Reading a nanobody interface with ribosomal protein bS20

Our target is the small ribosomal subunit protein bS20 from a Chloroflexota bacterium, and our binder is a nanobody, numbered sequentially along its chain and not by an antibody scheme.

Target sequence: MPAAKSMRVQRRRAARNRSVRSFVRTRVTAARSAIDQSPSDEATAESLRAAISALDVATRKGVIHRNQSSRKKSRLTKRLNKALAS

Starting nanobody: QVQLVESGGGLVQSGDSLRLSCTASGRTSSIDQMGWYRQAPGKRRELVADILRDGATLYADSVKGRFTISRDNTKDTVYLQMNSLKPEDTAVYYCNAINSRTGVQYWGKGTQVTVSS

Backbone model:
């Protein structure tokens, strides 16, 4: 009845949340790797944008907390700026 | 050690549909995430859609509801169905693949999509 339907919805949401977290982690890892290897490449800047976009989407979906999202974006941006300042 | 080949680009009219394909070859078992990016003249490359191995998707706001990303893991192929195309969708569309453990990325050479009014 209501509890069974609620549990089915909760299980689908939990599975989607795990997948969204994996998506975000992958984009953050790729951005960090690109920054470390080729900070001045246009593709690196676009990888950073992709990571920021993924963090924003995950925040809107309630998968990650806004503070965590802001911290990860700030760390990536600072990492890029440091790599470019050589 | 992954090569990505895009296909399906072309010239279409506003309101038309187009389907892009991207096939990965090589050490594809290491690829966890695939997606589509685009770059219009004078603009920066932007995310269009991403898809995880388990089928979860992410879309840019500008294409949500019009574009659909899907993948066939048995063919190591990702698709982008583009409906209700607009002139602002005109761009080179690039396939992207990522090893999520190492962060190593692969990019295709791109396929041109031109939408005339």
């Amino acid at each position: 009845m209501p509890a069974a339907k609620s549990m089915r919805v909760q299980r689908r949401r939990a599975a989607r949340n795990r997948s969204v977290r994996s998506f975000v982690r992958t984009r953050v890892t790729a951005a960090r790797s690109a920054i470390d290897q080729s900070p001045s490449d246009e593709a690196t800047a676009e990888s950073l944008r992709a990571a920021i976009s993924a963090l924003d989407v995950a925040t809107r979906k309630g998968v990650i907390h806004r503070n965590q999202s802001s911290r990860k974006k700030s760390r990536l941006t600072k990492r890029l700026n440091k790599a470019l300042a050589s | 050690q992954v090569q990505l080949v895009e296909s399906g680009g072309g010239l279409v009219q506003s309101g038309d549909s187009l389907r892009l394909s991207c096939t990965a070859s090589g050490r594809t078992s290491s690829i966890d995430q695939m997606g589509w990016y685009r770059q219009a003249p004078g603009k920066r490359r932007e995310l269009v859609a991403d898809i995880l191995r388990d089928g979860a998707t992410l879309y840019a706001d500008s294409v949500k509801g019009r574009f659909t990303i899907s993948r066939d893991n048995t063919k190591d192929t990702v698709y982008l169905q583009m409906n209700s195309l607009k002139p602002e969708d005109t761009a080179v569309y690039y396939c992207n693949a990522i090893n999520s453990r190492t962060g190593v990325q692969y990019w295709g050479k791109g396929t041109q999509v031109t939408v005339s009014s």

All structures and outcomes here are computed, and none has been tested by experiment.

The nanobody starts out against a helical face of the target. Its Q33 in CDR1 and L52 and L58 in CDR2 gather around target F23, while its Y37, D50 and N96 make polar contacts with target R27. CDR3 lies across target T26 and A30 and reaches S47. From the framework, R45 pairs with target E46 and D61 with target R60, while R44 sits near the like charge of target R49. This is our first working design.

What does A56Q do in CDR2? The design ranks about the same. Alanine only grazes target S19, and the longer glutamine hydrogen bonds to it. A bond that replaces one to water may gain little, and the edit is not kept.

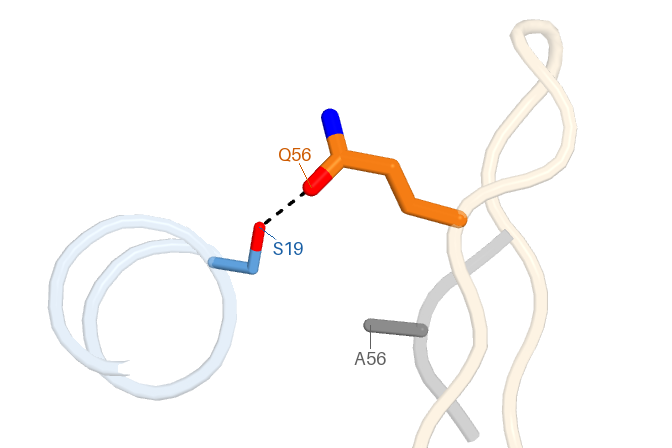
A56Q beside target S19, with the old side chain gray, the new one orange and target residues blue. In every panel, a dashed line is a polar contact in that particular model; only those that persist from model to model count as bonds in the text.

How does I98K fare in CDR3? It is strongly disfavored by the calculation. Isoleucine rests against target T26, R27 and A30, whereas the lysine design cannot be placed reliably. A positive charge beside R27 is a plausible cause. I98 stays.

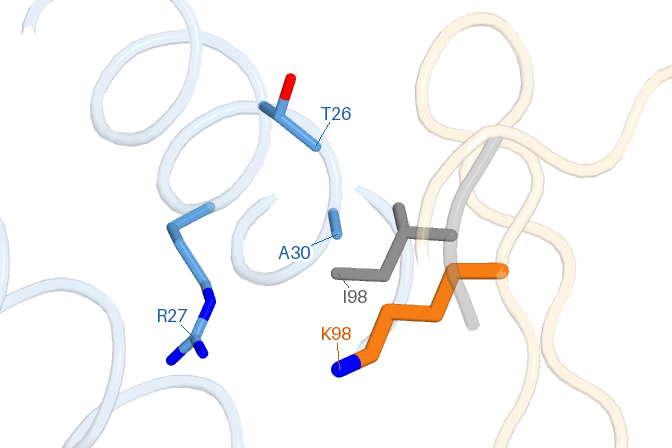
I98K with target T26, R27 and A30.

What about Q33S in CDR1? Predicted binding is essentially unchanged. Serine gives up glutamine's packing on target F23 and T26 for a hydrogen bond to R27, and binder Y37 and R45 lose some packing too. Gains and losses may cancel, and we keep Q33.

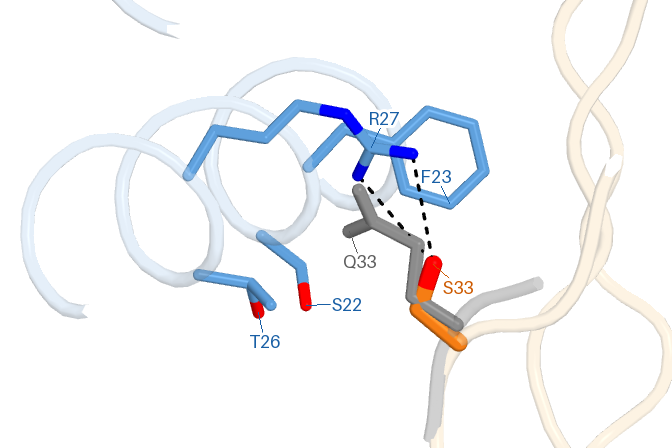
Q33S with target S22, F23, T26 and R27.

Suppose CDR3 takes both S100Y and Q105Y? The design ranks far lower. S100 lies against target T26, and Q105 against A30 with a hydrogen bond to S47. With the tyrosines, no dependable pose emerges. The rings may crowd the helices, but we cannot blame either alone, and both are dropped.

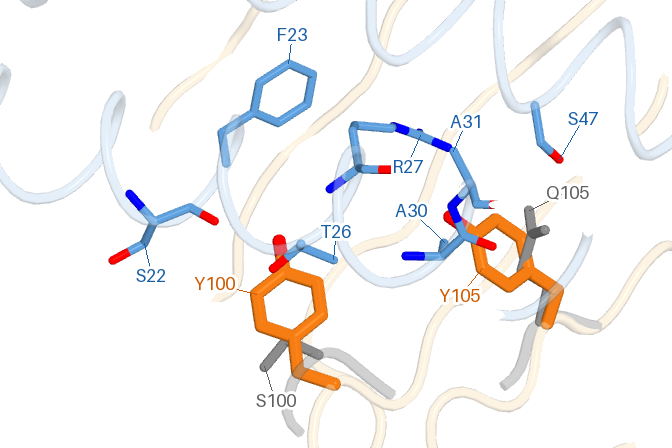
Q105Y and S100Y laid onto the earlier pose, with target S22, F23, T26, R27, A30, A31 and S47.

And A56Y together with Q105A? This pair is predicted to impair binding, and its placement is uncertain. Alanine cannot make Q105's hydrogen bond to target S47, and tyrosine adds bulk where A56 just brushes target S19. Either could matter, and neither is kept.

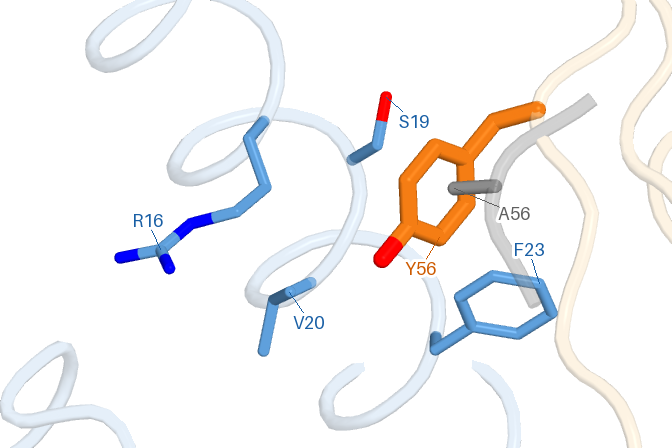
A56Y with target R16, S19, V20 and F23.

What follows from L58E in CDR2 with T102N in CDR3? The design ranks far higher. Glutamate loses leucine's contact with target V57, but still lies against F23 and adds a salt bridge to R27. Position 102 goes from skimming target T29 and S33 to a backbone hydrogen bond with S33. These gains seem to outweigh packing lost by binder Y37 and R45, though we cannot divide the credit. Both edits enter the working design.

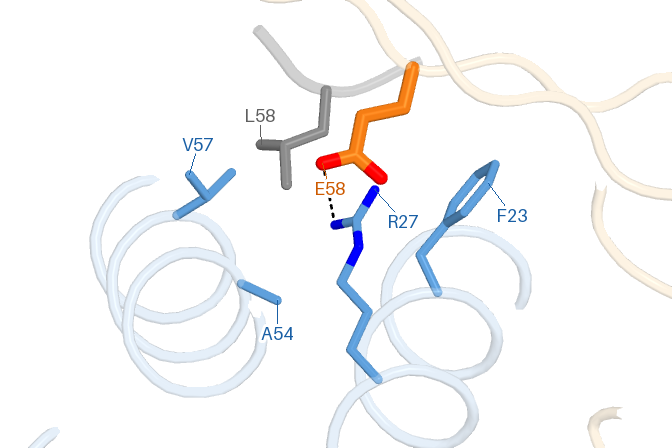
L58E with target F23, R27, A54 and V57.

On this background, what does Q33V do? Predicted binding is much weaker. Glutamine's contacts with target F23 and T26 give way to an unresolved pose. Since serine was tolerated earlier, shortness alone is a poor explanation, and valine's branching next to the backbone may be the trouble. The edit is dropped.

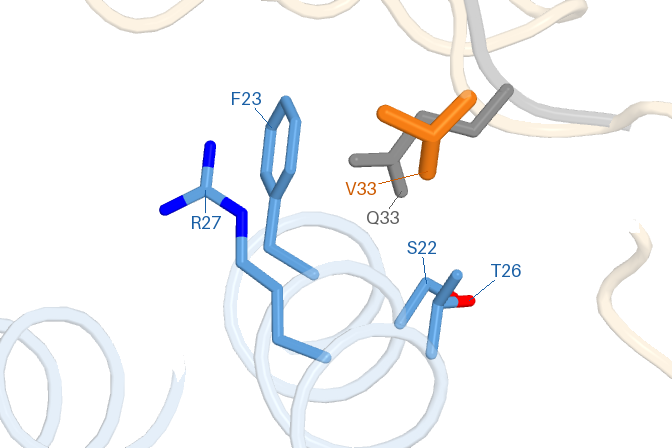
Q33V with target S22, F23, T26 and R27.

How does the calculation treat A56S? It strongly disfavors the design and finds no reliable pose. A56 only lightly meets target S19 and F23, and glutamine was tolerated here in the starting design, so the contacts do not explain this. Alanine stays.

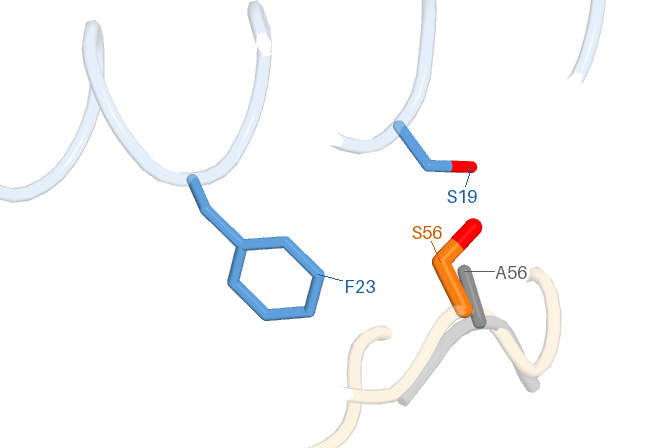
A56S laid onto the earlier pose, with target S19 and F23.

What happens with I98Y? The ranking hardly moves. Yet the nanobody sits differently: isoleucine lies on target T26, while tyrosine lies on K73 and T77. A similar rank can thus conceal a different interface, and it does not show that tyrosine fits the original site. We keep I98.

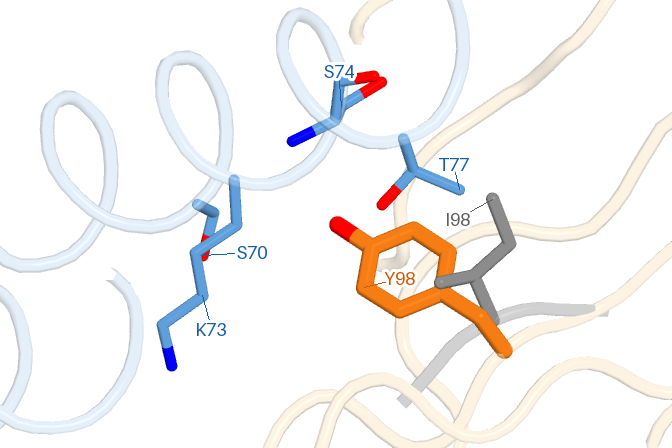
I98Y with target S70, K73, S74 and T77, the old binder laid onto the new pose.

Does N96H in CDR3 make a difference? It is predicted to improve binding. In this background neither asparagine nor histidine holds a steady contact with the target. However, binder R45 gains packing on target E46 and binder I98 on target A30, which suggests an indirect effect, perhaps through loop shape. H96 joins the working design.

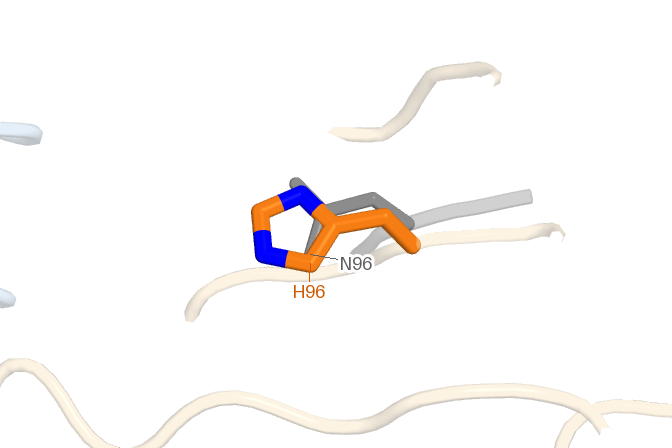
N96H, with no target residue close enough to be drawn.

Where do E58I and S100E take us? The design ranks lower. Isoleucine keeps the contact with target F23 but cannot form the salt bridge to R27. Meanwhile, serine's packing on target T26 is replaced by glutamate's faint contact with T29. Either loss could be responsible, and both edits are set aside.

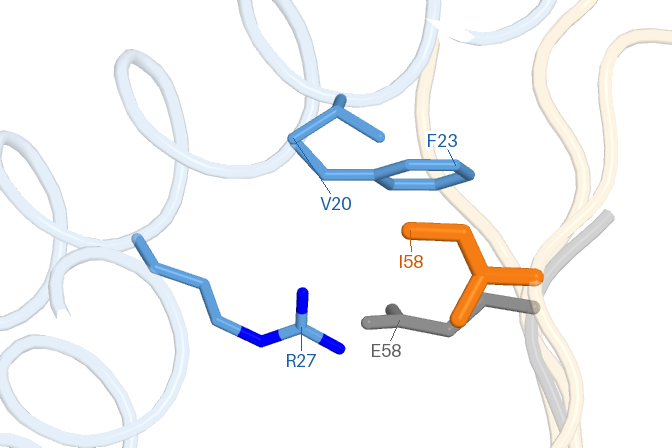
E58I with target V20, F23 and R27.

What comes of V104I in CDR3? Predicted binding stays about level. Valine grazes target S33, and isoleucine grazes Q37 as well. The extra carbon probably buries too little surface to matter, so V104 remains.

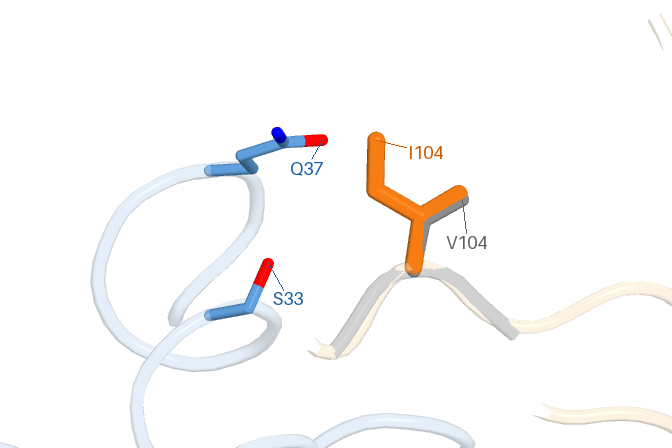
V104I with target S33 and Q37.

What about its neighbor, with G103P? This design is expected to be a much weaker binder. Glycine passes lightly over target T29, A30 and S33, while the proline version has no trustworthy placement. Proline restricts the backbone and may forbid a turn that glycine allows. We keep G103.

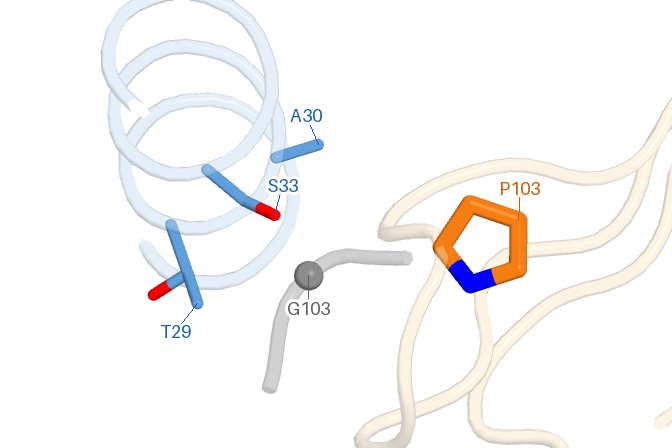
G103P laid onto the earlier pose, with target T29, A30 and S33.

What does Q33L bring? It is favored by the calculation. Leucine keeps glutamine's packing on target F23 and T26 and extends it to R27. Unlike valine, it branches farther from the backbone, which may help it fit among these side chains. Binder Y37 gains a hydrogen bond to target R27, and binder L52 and D54 engage target S19. Binder R45 loses its packing on target E46 and binder E58 its salt bridge to target R27, so that bridge appears dispensable here. L33 goes into the working design.

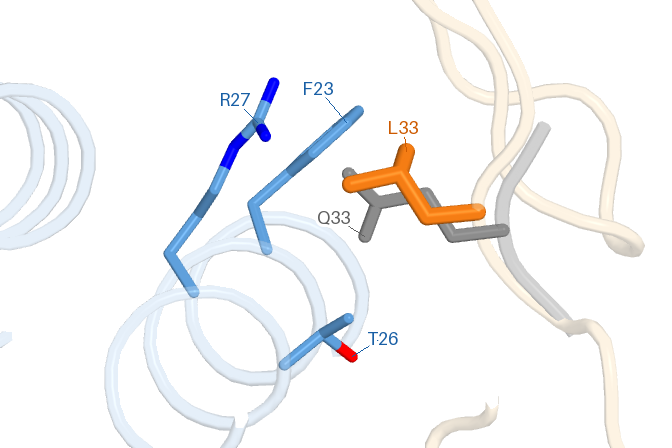
Q33L with target F23, T26 and R27.

How do D50G in CDR2 and Q105I in CDR3 fare together? Predicted binding is far weaker. Glycine forfeits the salt bridge to target R27 and scarcely reaches F23. Isoleucine still covers target A30 but cannot hydrogen bond to S47. Binder E58 regains its bridge to target R27, but binder R45 loses its own to target E46. The lost polar pairings are a likely cause, though the edits cannot be separated. Neither is kept.

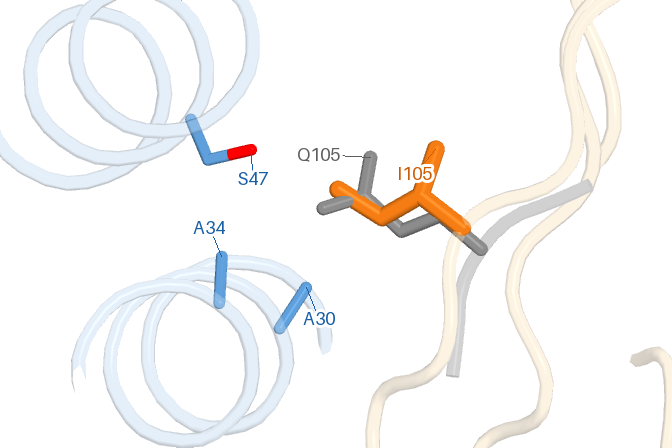
Q105I with target A30, A34 and S47.

What if L33N accompanies D50E? The design ranks much lower. Glutamate preserves the salt bridge to target R27 and adds packing on F23, but asparagine retains only T26 from leucine's contacts. Binder Y37 loses its bond to target R27, and binder L52 and D54 let go of target S19. This largely undoes what came with leucine, although the longer acid may share the blame. Both edits are dropped.

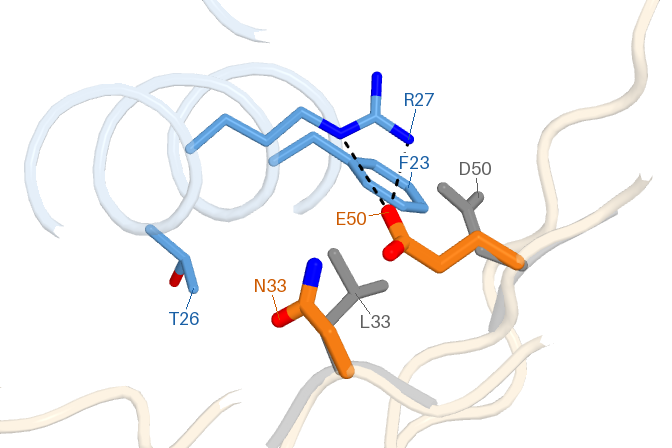
L33N and D50E with target F23, T26 and R27.

And L33R with I98L? The pair is predicted to impair binding severely, leaving the pose undetermined. L33 and I98 both lie against target T26 and R27. Arginine may repel R27, and leucine may fit differently from isoleucine, but neither is tested alone. The working design stands.

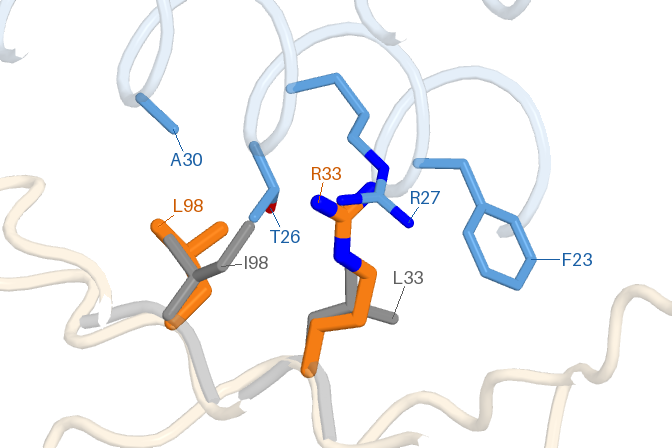
L33R and I98L laid onto the earlier pose, with target F23, T26, R27 and A30.

The best design overall carries Q33L, L58E, N96H and T102N. It ranks far higher than the start, and its interface is predicted with confidence.

Final nanobody: QVQLVESGGGLVQSGDSLRLSCTASGRTSSIDLMGWYRQAPGKRRELVADILRDGATEYADSVKGRFTISRDNTKDTVYLQMNSLKPEDTAVYYCHAINSRNGVQYWGKGTQVTVSS

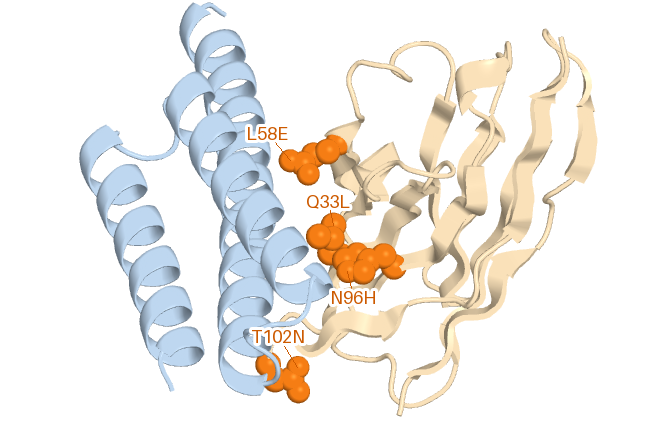
The final complex, with the target pale blue, the binder pale orange and side chains that differ from the start as orange spheres.

So what does this target want? The predictions favor nonpolar packing over its F23, T26, R27 and A30, supplied by binder L33 and I98, with L52, A56 and E58 also around F23. They favor polar partners for target R27, here the binder's acidic D50 and the hydroxyl of Y37. Around this center, binder D54 hydrogen bonds to target S19, N102 to S33 through the backbone, and Q105 to S47, while binder R45 pairs with target E46. Binder H96 seems to help indirectly. Several of these roles are inferred only from the model or from paired edits.

The predictions argue against lysine at binder position 98, valine at 33, serine at 56 and proline at 103. With less certainty, they discourage arginine or asparagine at 33, tyrosines at 100 and 105, and removing the polar groups of D50 and Q105. Above all, they favor well-fitted nonpolar side chains near target F23 and R27, with an acid to meet that arginine and no added positive charge beside it.